# Nanobody mutations against an ABM domain-containing protein

The nanobody (VHH) studied here covered a patch where helices meet strands and loops on its target, an ABM domain-containing protein from Gammaproteobacteria. This surface mixed exposed hydrophobic side chains with acidic and basic ones. All structures and changes in binding came from computation, not measurement.

Target sequence: MIIVKGSFPIKEDEQPDALALVQALASASRGERGCLAYEVYLQADAPRVIMVWQQWSNLDALEIHFGSEHVGAFLDAIPDMIDGDVTSARFDVSSMDGDPIVEEVGEIVPMVLADNIILH

Starting binder sequence: QVQLQESGGGLVQAGGSLTLSCAVSGLTLSNYILGWFRQAPGKEREFVAAIISRAGLAYYTDSVKGRFTISRDNAKNTVFLQMNSLKPEDTAVYYCAALPRSKIFYYTEEEEYDYWGQGTQVTVSS

Predicted starting complex, target first:
Amino acid sequence: MIIVKGSFPIKEDEQPDALALVQALASASRGERGCLAYEVYLQADAPRVIMVWQQWSNLDALEIHFGSEHVGAFLDAIPDMIDGDVTSARFDVSSMDGDPIVEEVGEIVPMVLADNIILH
Amino acid sequence: QVQLQESGGGLVQAGGSLTLSCAVSGLTLSNYILGWFRQAPGKEREFVAAIISRAGLAYYTDSVKGRFTISRDNAKNTVFLQMNSLKPEDTAVYYCAALPRSKIFYYTEEEEYDYWGQGTQVTVSS
Repeated sequence: MIIVKGSFPIKEDEQPDALALVQALASASRGERGCLAYEVYLQADAPRVIMVWQQWSNLDALEIHFGSEHVGAFLDAIPDMIDGDVTSARFDVSSMDGDPIVEEVGEIVPMVLADNIILH
Repeated sequence: QVQLQESGGGLVQAGGSLTLSCAVSGLTLSNYILGWFRQAPGKEREFVAAIISRAGLAYYTDSVKGRFTISRDNAKNTVFLQMNSLKPEDTAVYYCAALPRSKIFYYTEEEEYDYWGQGTQVTVSS
């Protein structure tokens, strides 16, 4: 099982529209084969930060997800709404029964937004 | 037939600037991430930058952050690398490459890229 966490700091005046985009992405993604969970959260002390928690049955399901048209459309729309660093992390989880055994295989990579995102 | 063609390489003094271009043909860019790699003499090819959306969301290796800017012109199917404050250690052959968006978490992994340009030489003299 693979867990993906994404964090999207949003411009204050874009937060309702950005939340609608993320919720549409979540709704489309939950219909995908191998999507075990796709949940949207707001960070409690910074509600302009939208967080996405995803669970995928395997790597192939996750790769099909990122290649999908609804992810492509999201990635094209969201940069104009971003105010800060977008971050994501992937975790490879080897067990979900009884005691959780977490094997961290992915990378935690901060996305550095180019100048064109800040000034567009 | 997919083709990636780099241009804009050359000799430049330390502290100078260059803009590299990569013309892309035969590829539907909406499904691909465009990136730059470089190979210095006697070293392995390393990731430099990738642009992951049409609106300009991008990643950079730490050694080039704040100095290099990746951008794209969607009308011309062209990707650019603006290189400022160049250092002798930036001397390398620079390669343009295309990665399927399904492979976004592998954007630093050269073996995951489907298409490659021939490379353009950048030489930074001290």

Numbering runs sequentially along each chain, with no antibody scheme. In the starting design, the binder's CDR2 loop lay against the target's L75, D76 and P79. CDR3 reached from the target's helical face around E63 and F66 to its strand residues V4, S88 and R90. Each trial mutated the running best, initially the starting design, and was compared with it.

## 1. Y106E

The binder's Y106, in CDR3, made a hydrogen bond to the target's R90. With Y106E, affinity was predicted to rise.

The glutamate formed a salt bridge with R90, and the binder's L57 gained packing on the target's V86. Charge pairing with the arginine probably outweighed the cost of sitting near the target's acidic E63. This variant became the running best.

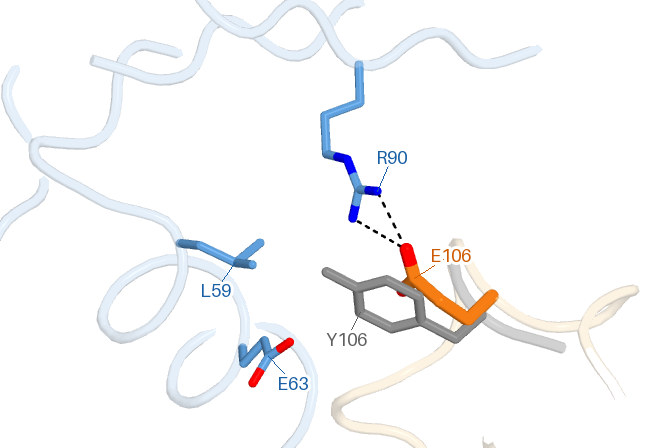
Y106E near the target's L59, E63 and R90, with the old side chain gray, the new one orange and target residues blue. Throughout, dashed lines are the polar contacts of just the one model drawn; the description keeps to bonds found in a majority of the models.

## 2. Y59H+R101E+S102A

In CDR2, the binder's Y59 only grazed the target's V86. In CDR3, R101 hydrogen-bonded to the target backbone at F66, G67 and S68 and lay against G72 and L75, while S102 rested on the target's E63. Y59H+R101E+S102A left the binder far weaker in the prediction.

The binder adopted a different pose. H59 had no lasting contact, E101 just brushed the target's F66 and L75, and A102 skimmed its E63, F66 and G67. Glutamate cannot donate hydrogen bonds to backbone carbonyls as arginine does, which made R101E a likely cause, though it was not tested alone. The mutations were dropped.

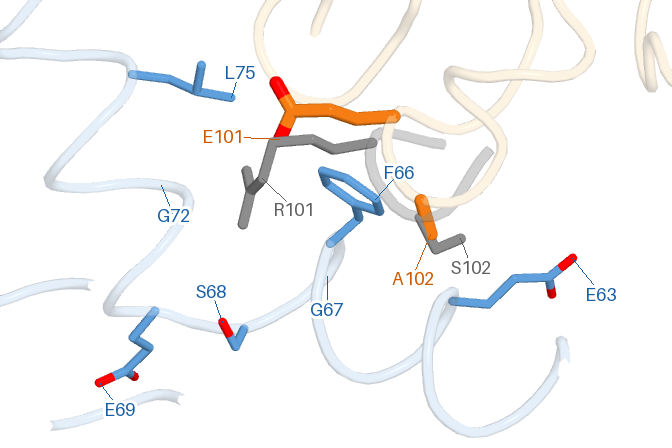
R101E and S102A with the target's E63, F66, G67, S68, G72 and L75.

## 3. E112D

The binder's E112, in CDR3, had no stable contact with the target. When E112D was introduced, modelled binding stayed about level.

Aspartate made no stable contact either. Shortening a side chain away from the interface while keeping its charge probably changed little. The running best stood.

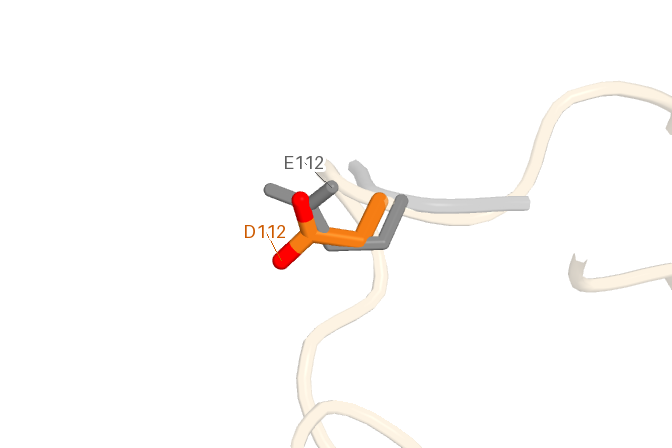
E112D, with no target residue near enough to draw.

## 4. R54F+G56A+Y59F

In CDR2, the binder's R54 lay against the target's D76, forming a salt bridge and a backbone hydrogen bond with it. G56 had no lasting contact, and Y59 grazed the target's V86. Judged against the running best, the R54F+G56A+Y59F variant's predicted hold was looser.

The pose shifted. F54 left the target's D76 for its P79, I82 and V86, A56 also met V86, and F59 made no steady contact. The binder's F105 gained the target's L62, but S53 lost its hydrogen bond and packing at the target's L75, and A55 lost P79. The new hydrophobic contacts apparently did not repay what CDR2 gave up, although no single mutation could be blamed. None was kept.

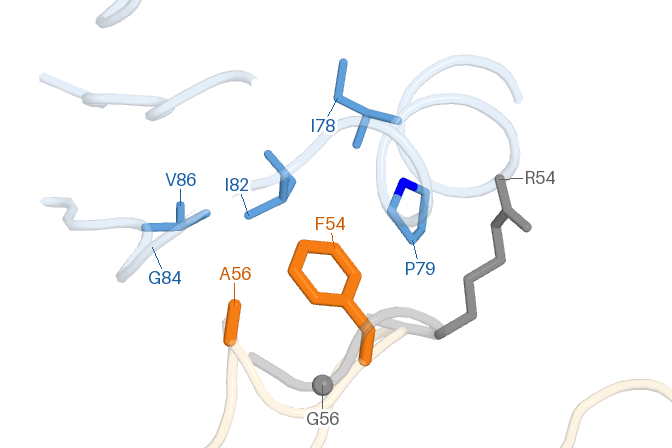
R54F and G56A near the target's P79, I82 and V86, with the old binder laid onto the new pose.

## 5. L34M

The binder's L34, in CDR1, did not engage the target. L34M produced roughly equivalent computed binding.

Methionine also stayed off the interface, where a hydrophobic side chain of similar size was presumably easy to accommodate. The mutation was not carried forward.

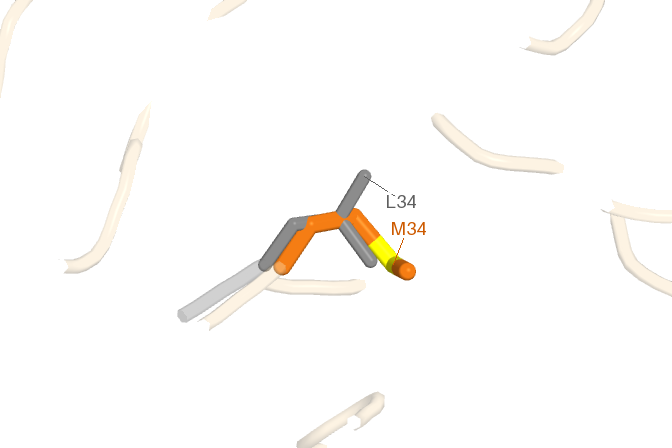
L34M, with no target residue within drawing range.

## 6. S102N

The binder's S102, in CDR3, rested against the target's E63. The predicted effect of S102N was strongly unfavorable for binding.

Asparagine still lay on E63, but the pose shifted. The contacts alone did not explain so large a loss. One possibility was that the bulkier amide crowded a snug spot and disturbed the loop's seating. Serine was retained.

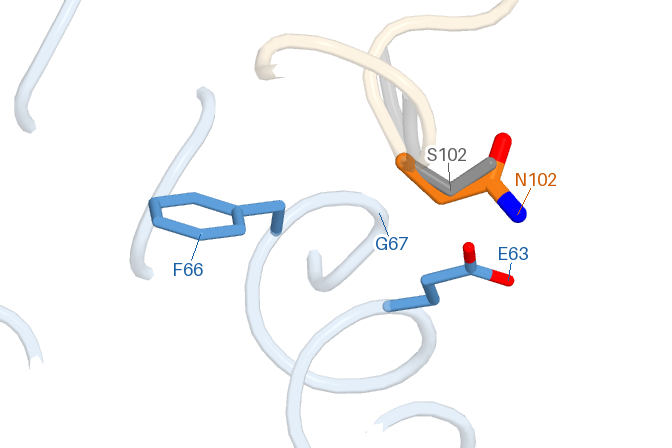
S102N beside the target's E63, F66 and G67.

## 7. I52V

The binder's I52, in CDR2, made only glancing contact with the target's L75. With I52V in place, affinity was expected to hold about steady.

Valine brushed L75 in the same way, suggesting that isoleucine's extra carbon contributed little. The running best was unchanged.

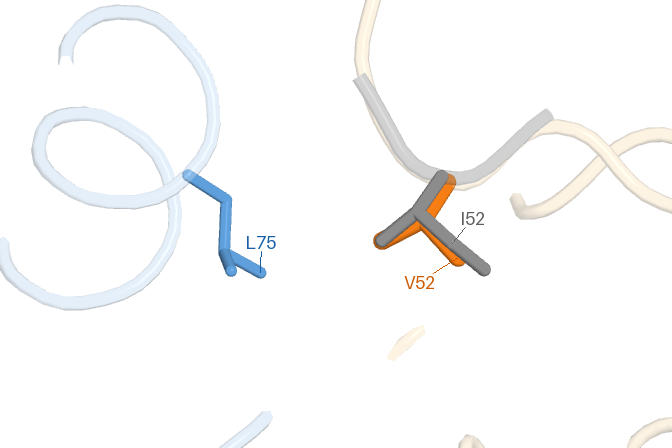
I52V next to the target's L75.

## 8. S102R+F105W+E106L

All three binder positions lay in CDR3. S102 sat on the target's E63, and F105 nestled among its V4, F66, S88, A89 and R90. E106 paired with the target's R90, close to E63. S102R+F105W+E106L rendered the binder much less potent at binding in the model.

No reliable pose emerged, so new contacts could not be read. Arginine may have crowded position 102, as asparagine seemed to. Tryptophan may have been too large for the phenylalanine's site, and leucine could not form a salt bridge. These effects could not be separated, and the variant was discarded.

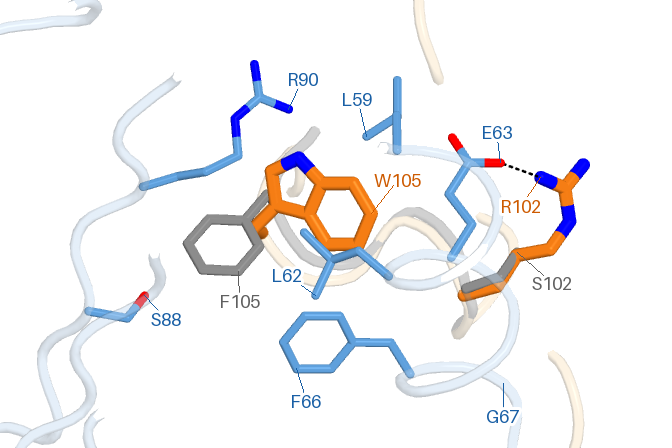
F105W and S102R with the target's L62, E63, F66, G67, S88 and R90.

## 9. R54K+R101N+K103Y

The binder's R54, in CDR2, engaged the target's D76. In CDR3, R101 bonded to the target backbone from F66 to S68 and lay on G72 and L75, while K103 formed a salt bridge with the target's E63. Introducing R54K+R101N+K103Y gave far looser predicted binding.

The binder could not be placed with confidence. Lysine kept the charge at 54, but asparagine lacked arginine's reach at 101, and tyrosine removed the charge facing E63. Weakening several polar anchors together was a plausible cause. All three mutations were set aside.

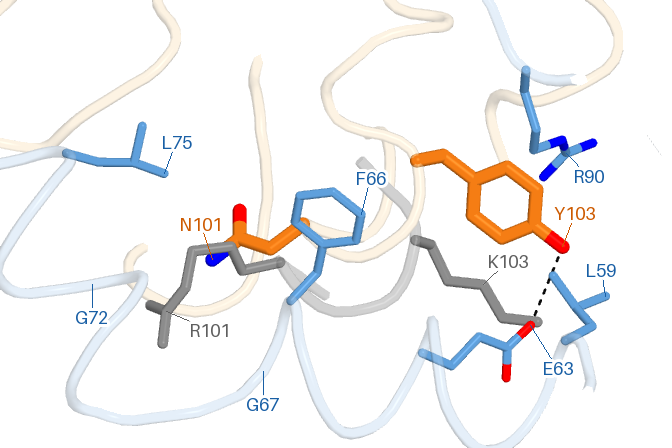
R101N and K103Y with the target's E63, F66, G67, G72 and L75.

## 10. I33V+A55G+E112D

The binder's A55, in CDR2, lay against the target's P79, while I33 in CDR1 and E112 in CDR3 had no steady contact. Against the running best, the computed hold of I33V+A55G+E112D was firmer.

V33 and D112 remained off the interface, G55 only brushed P79, and the binder's R54 lost its backbone hydrogen bond to the target's D76. The contacts did not explain the gain. E112D alone had been neutral, so I33V or A55G may have helped the loops settle. All three were carried forward in the new running best.

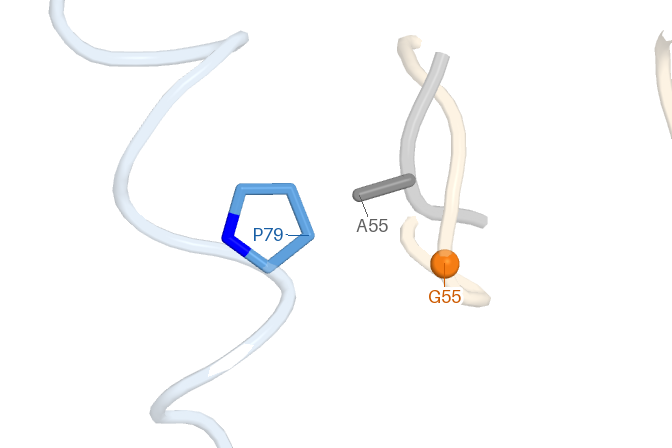
A55G beside the target's P79, with the old binder laid onto the new pose.

## 11. S53G+I104L+Y107M

The binder's S53, in CDR2, lay on the target's L75 and hydrogen-bonded to its backbone. In CDR3, I104 leaned on the target's F66, and Y107 had no stable contact. S53G+I104L+Y107M produced tighter modelled binding.

The pose shifted, with G53 just grazing the target's D76, L104 still on F66, and M107 making no steady contact. The binder's R54 regained its backbone hydrogen bond to D76, while L57 left the target's V86. Glycine may have let CDR2 reseat, or leucine may have fitted the aromatic ring better, but no mutation was isolated. This variant became the running best.

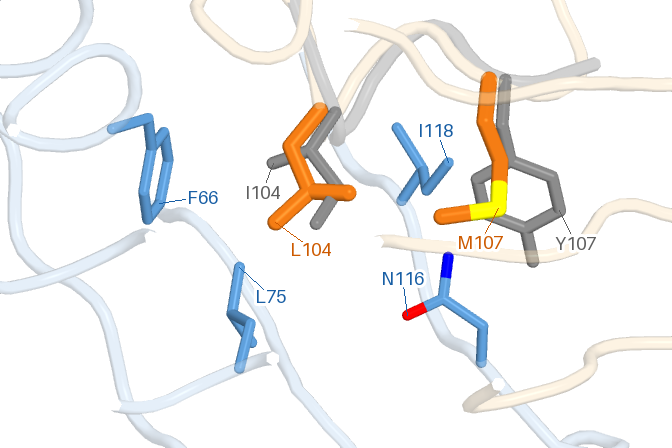
I104L and Y107M with the target's F66, L75, N116 and I118.

## 12. L57F+L104Y+E106D

The binder's L57, in CDR2, now rested on the target's P79. In CDR3, L104 lay on the target's F66 and E106 paired with its R90. The computed effect of L57F+L104Y+E106D was highly unfavorable for binding.

The prediction gave no trustworthy pose. Aromatic rings may have overfilled sites that suited leucine, and the shorter aspartate may have struggled to reach R90. The running best stood.

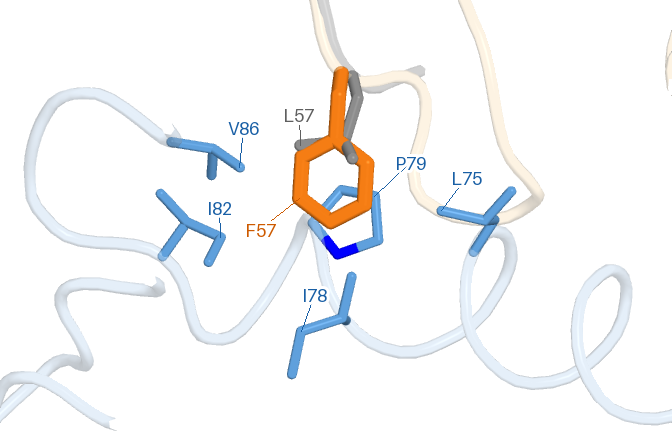
L57F near the target's L75, P79, I82 and V86, with the variant laid onto the earlier design's pose.

## 13. A58I+R101K+L104Y

The binder's A58, in CDR2, had no lasting contact. In CDR3, R101 bonded to the target backbone at F66 and S68 and lay against G67 and L75, while L104 leaned on the target's F66. With A58I+R101K+L104Y, affinity was predicted to fall sharply.

The binder's placement was too uncertain to assign contacts. Lysine preserved the charge at 101 but lacked the flat guanidinium group that can bridge several carbonyls. L104Y, shared with trial 12, was an equally plausible cause. Nothing was carried forward.

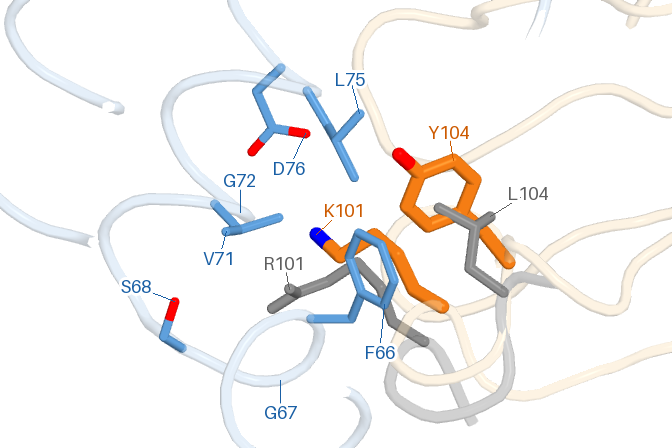
R101K and L104Y with the target's F66, G67, S68, V71, G72 and L75.

## 14. L57V+Y59H+L104K

In CDR2, the binder's L57 lay on the target's P79 and Y59 grazed its V86. In CDR3, L104 sat against the target's F66. L57V+Y59H+L104K made the binder a far poorer partner in the prediction.

No dependable pose was found. Lysine would have brought a charge to a hydrophobic contact, and valine may have been too short to reach P79, but neither was tested alone. The variant was dropped.

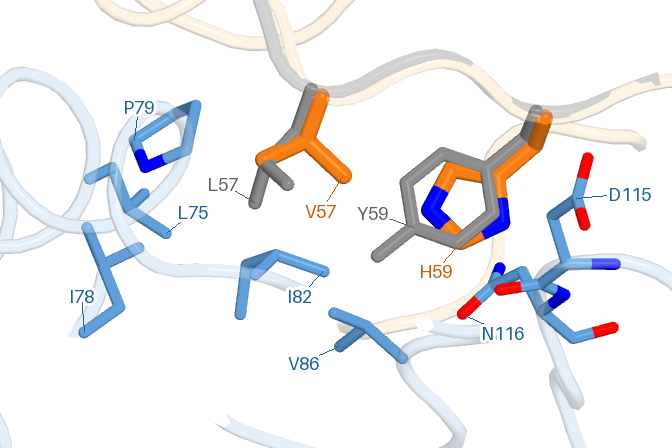
L57V and Y59H near the target's P79, I82, V86, D115 and N116, with the variant laid onto the earlier design's pose.

## 15. Y59N

The binder's Y59, in CDR2, had only marginal contact with the target's V86. When Y59N was introduced, predicted binding stayed about the same.

Asparagine made no steady contact, so the tyrosine ring probably added little. This suggested, without proving it, that the losses in trials 2, 4 and 14 came mainly from their other mutations. The running best was kept.

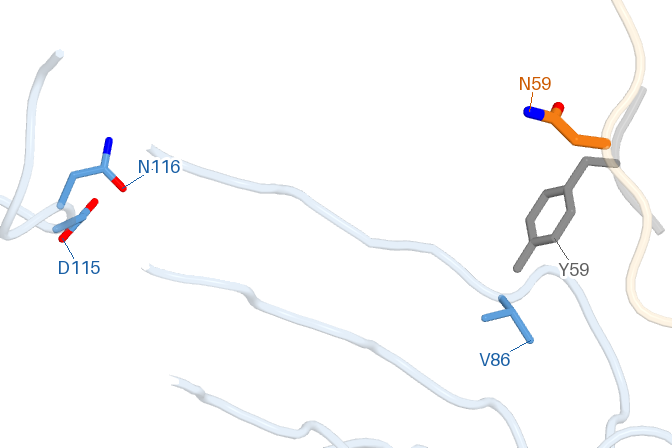
Y59N near the target's V86, D115 and N116.

## The overall best design

The best design came from trial 11 and carried I33V+S53G+A55G+I104L+Y106E+Y107M+E112D. It was predicted to bind far better than the starting design, with a confidently modelled interface.

Final binder sequence: QVQLQESGGGLVQAGGSLTLSCAVSGLTLSNYVLGWFRQAPGKEREFVAAIIGRGGLAYYTDSVKGRFTISRDNAKNTVFLQMNSLKPEDTAVYYCAALPRSKLFEMTEEEDYDYWGQGTQVTVSS

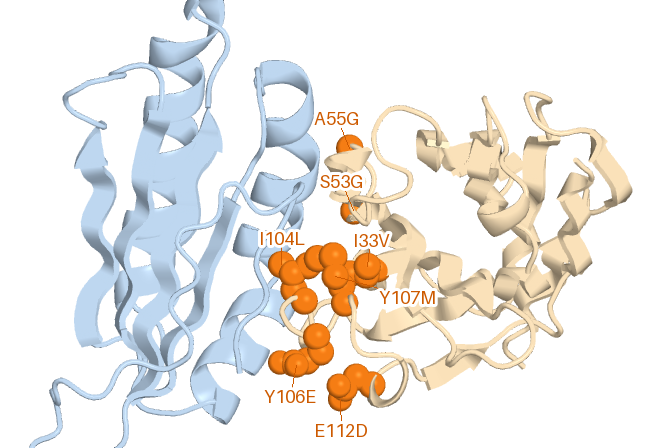
The whole final complex, with the target pale blue, the binder pale orange and side chains that differ from the start shown as orange spheres.

## What this target wants from a binder

The predictions favored a CDR3 with a hydrophobic center and charged anchors on either side. The binder's L104 and F105 covered the target's F66, with F105 extending onto the strands at V4 and S88 to R90. The binder's R101 supplied hydrogen bonds to the target backbone, and K103 paired with the target's E63. Single mutations gave the clearest evidence, favoring glutamate over tyrosine at 106, opposite the target's R90, and the small serine over asparagine at 102.

In CDR2, the favored design kept R54 against the target's D76 and L57 on its P79, while the binder's framework K65 formed a salt bridge with the target's D85. Glycines at binder positions 53 and 55 appeared in improved variants, though neither earned individual credit. The changes tried singly at 34, 52, 59 and 112 made little predicted difference.

The predictions argued against enlarging binder position 102. They also disfavored combinations that replaced R54, L57, R101, K103, F105 or E106, or put tyrosine or lysine at 104, although those mutations were only tried alongside others.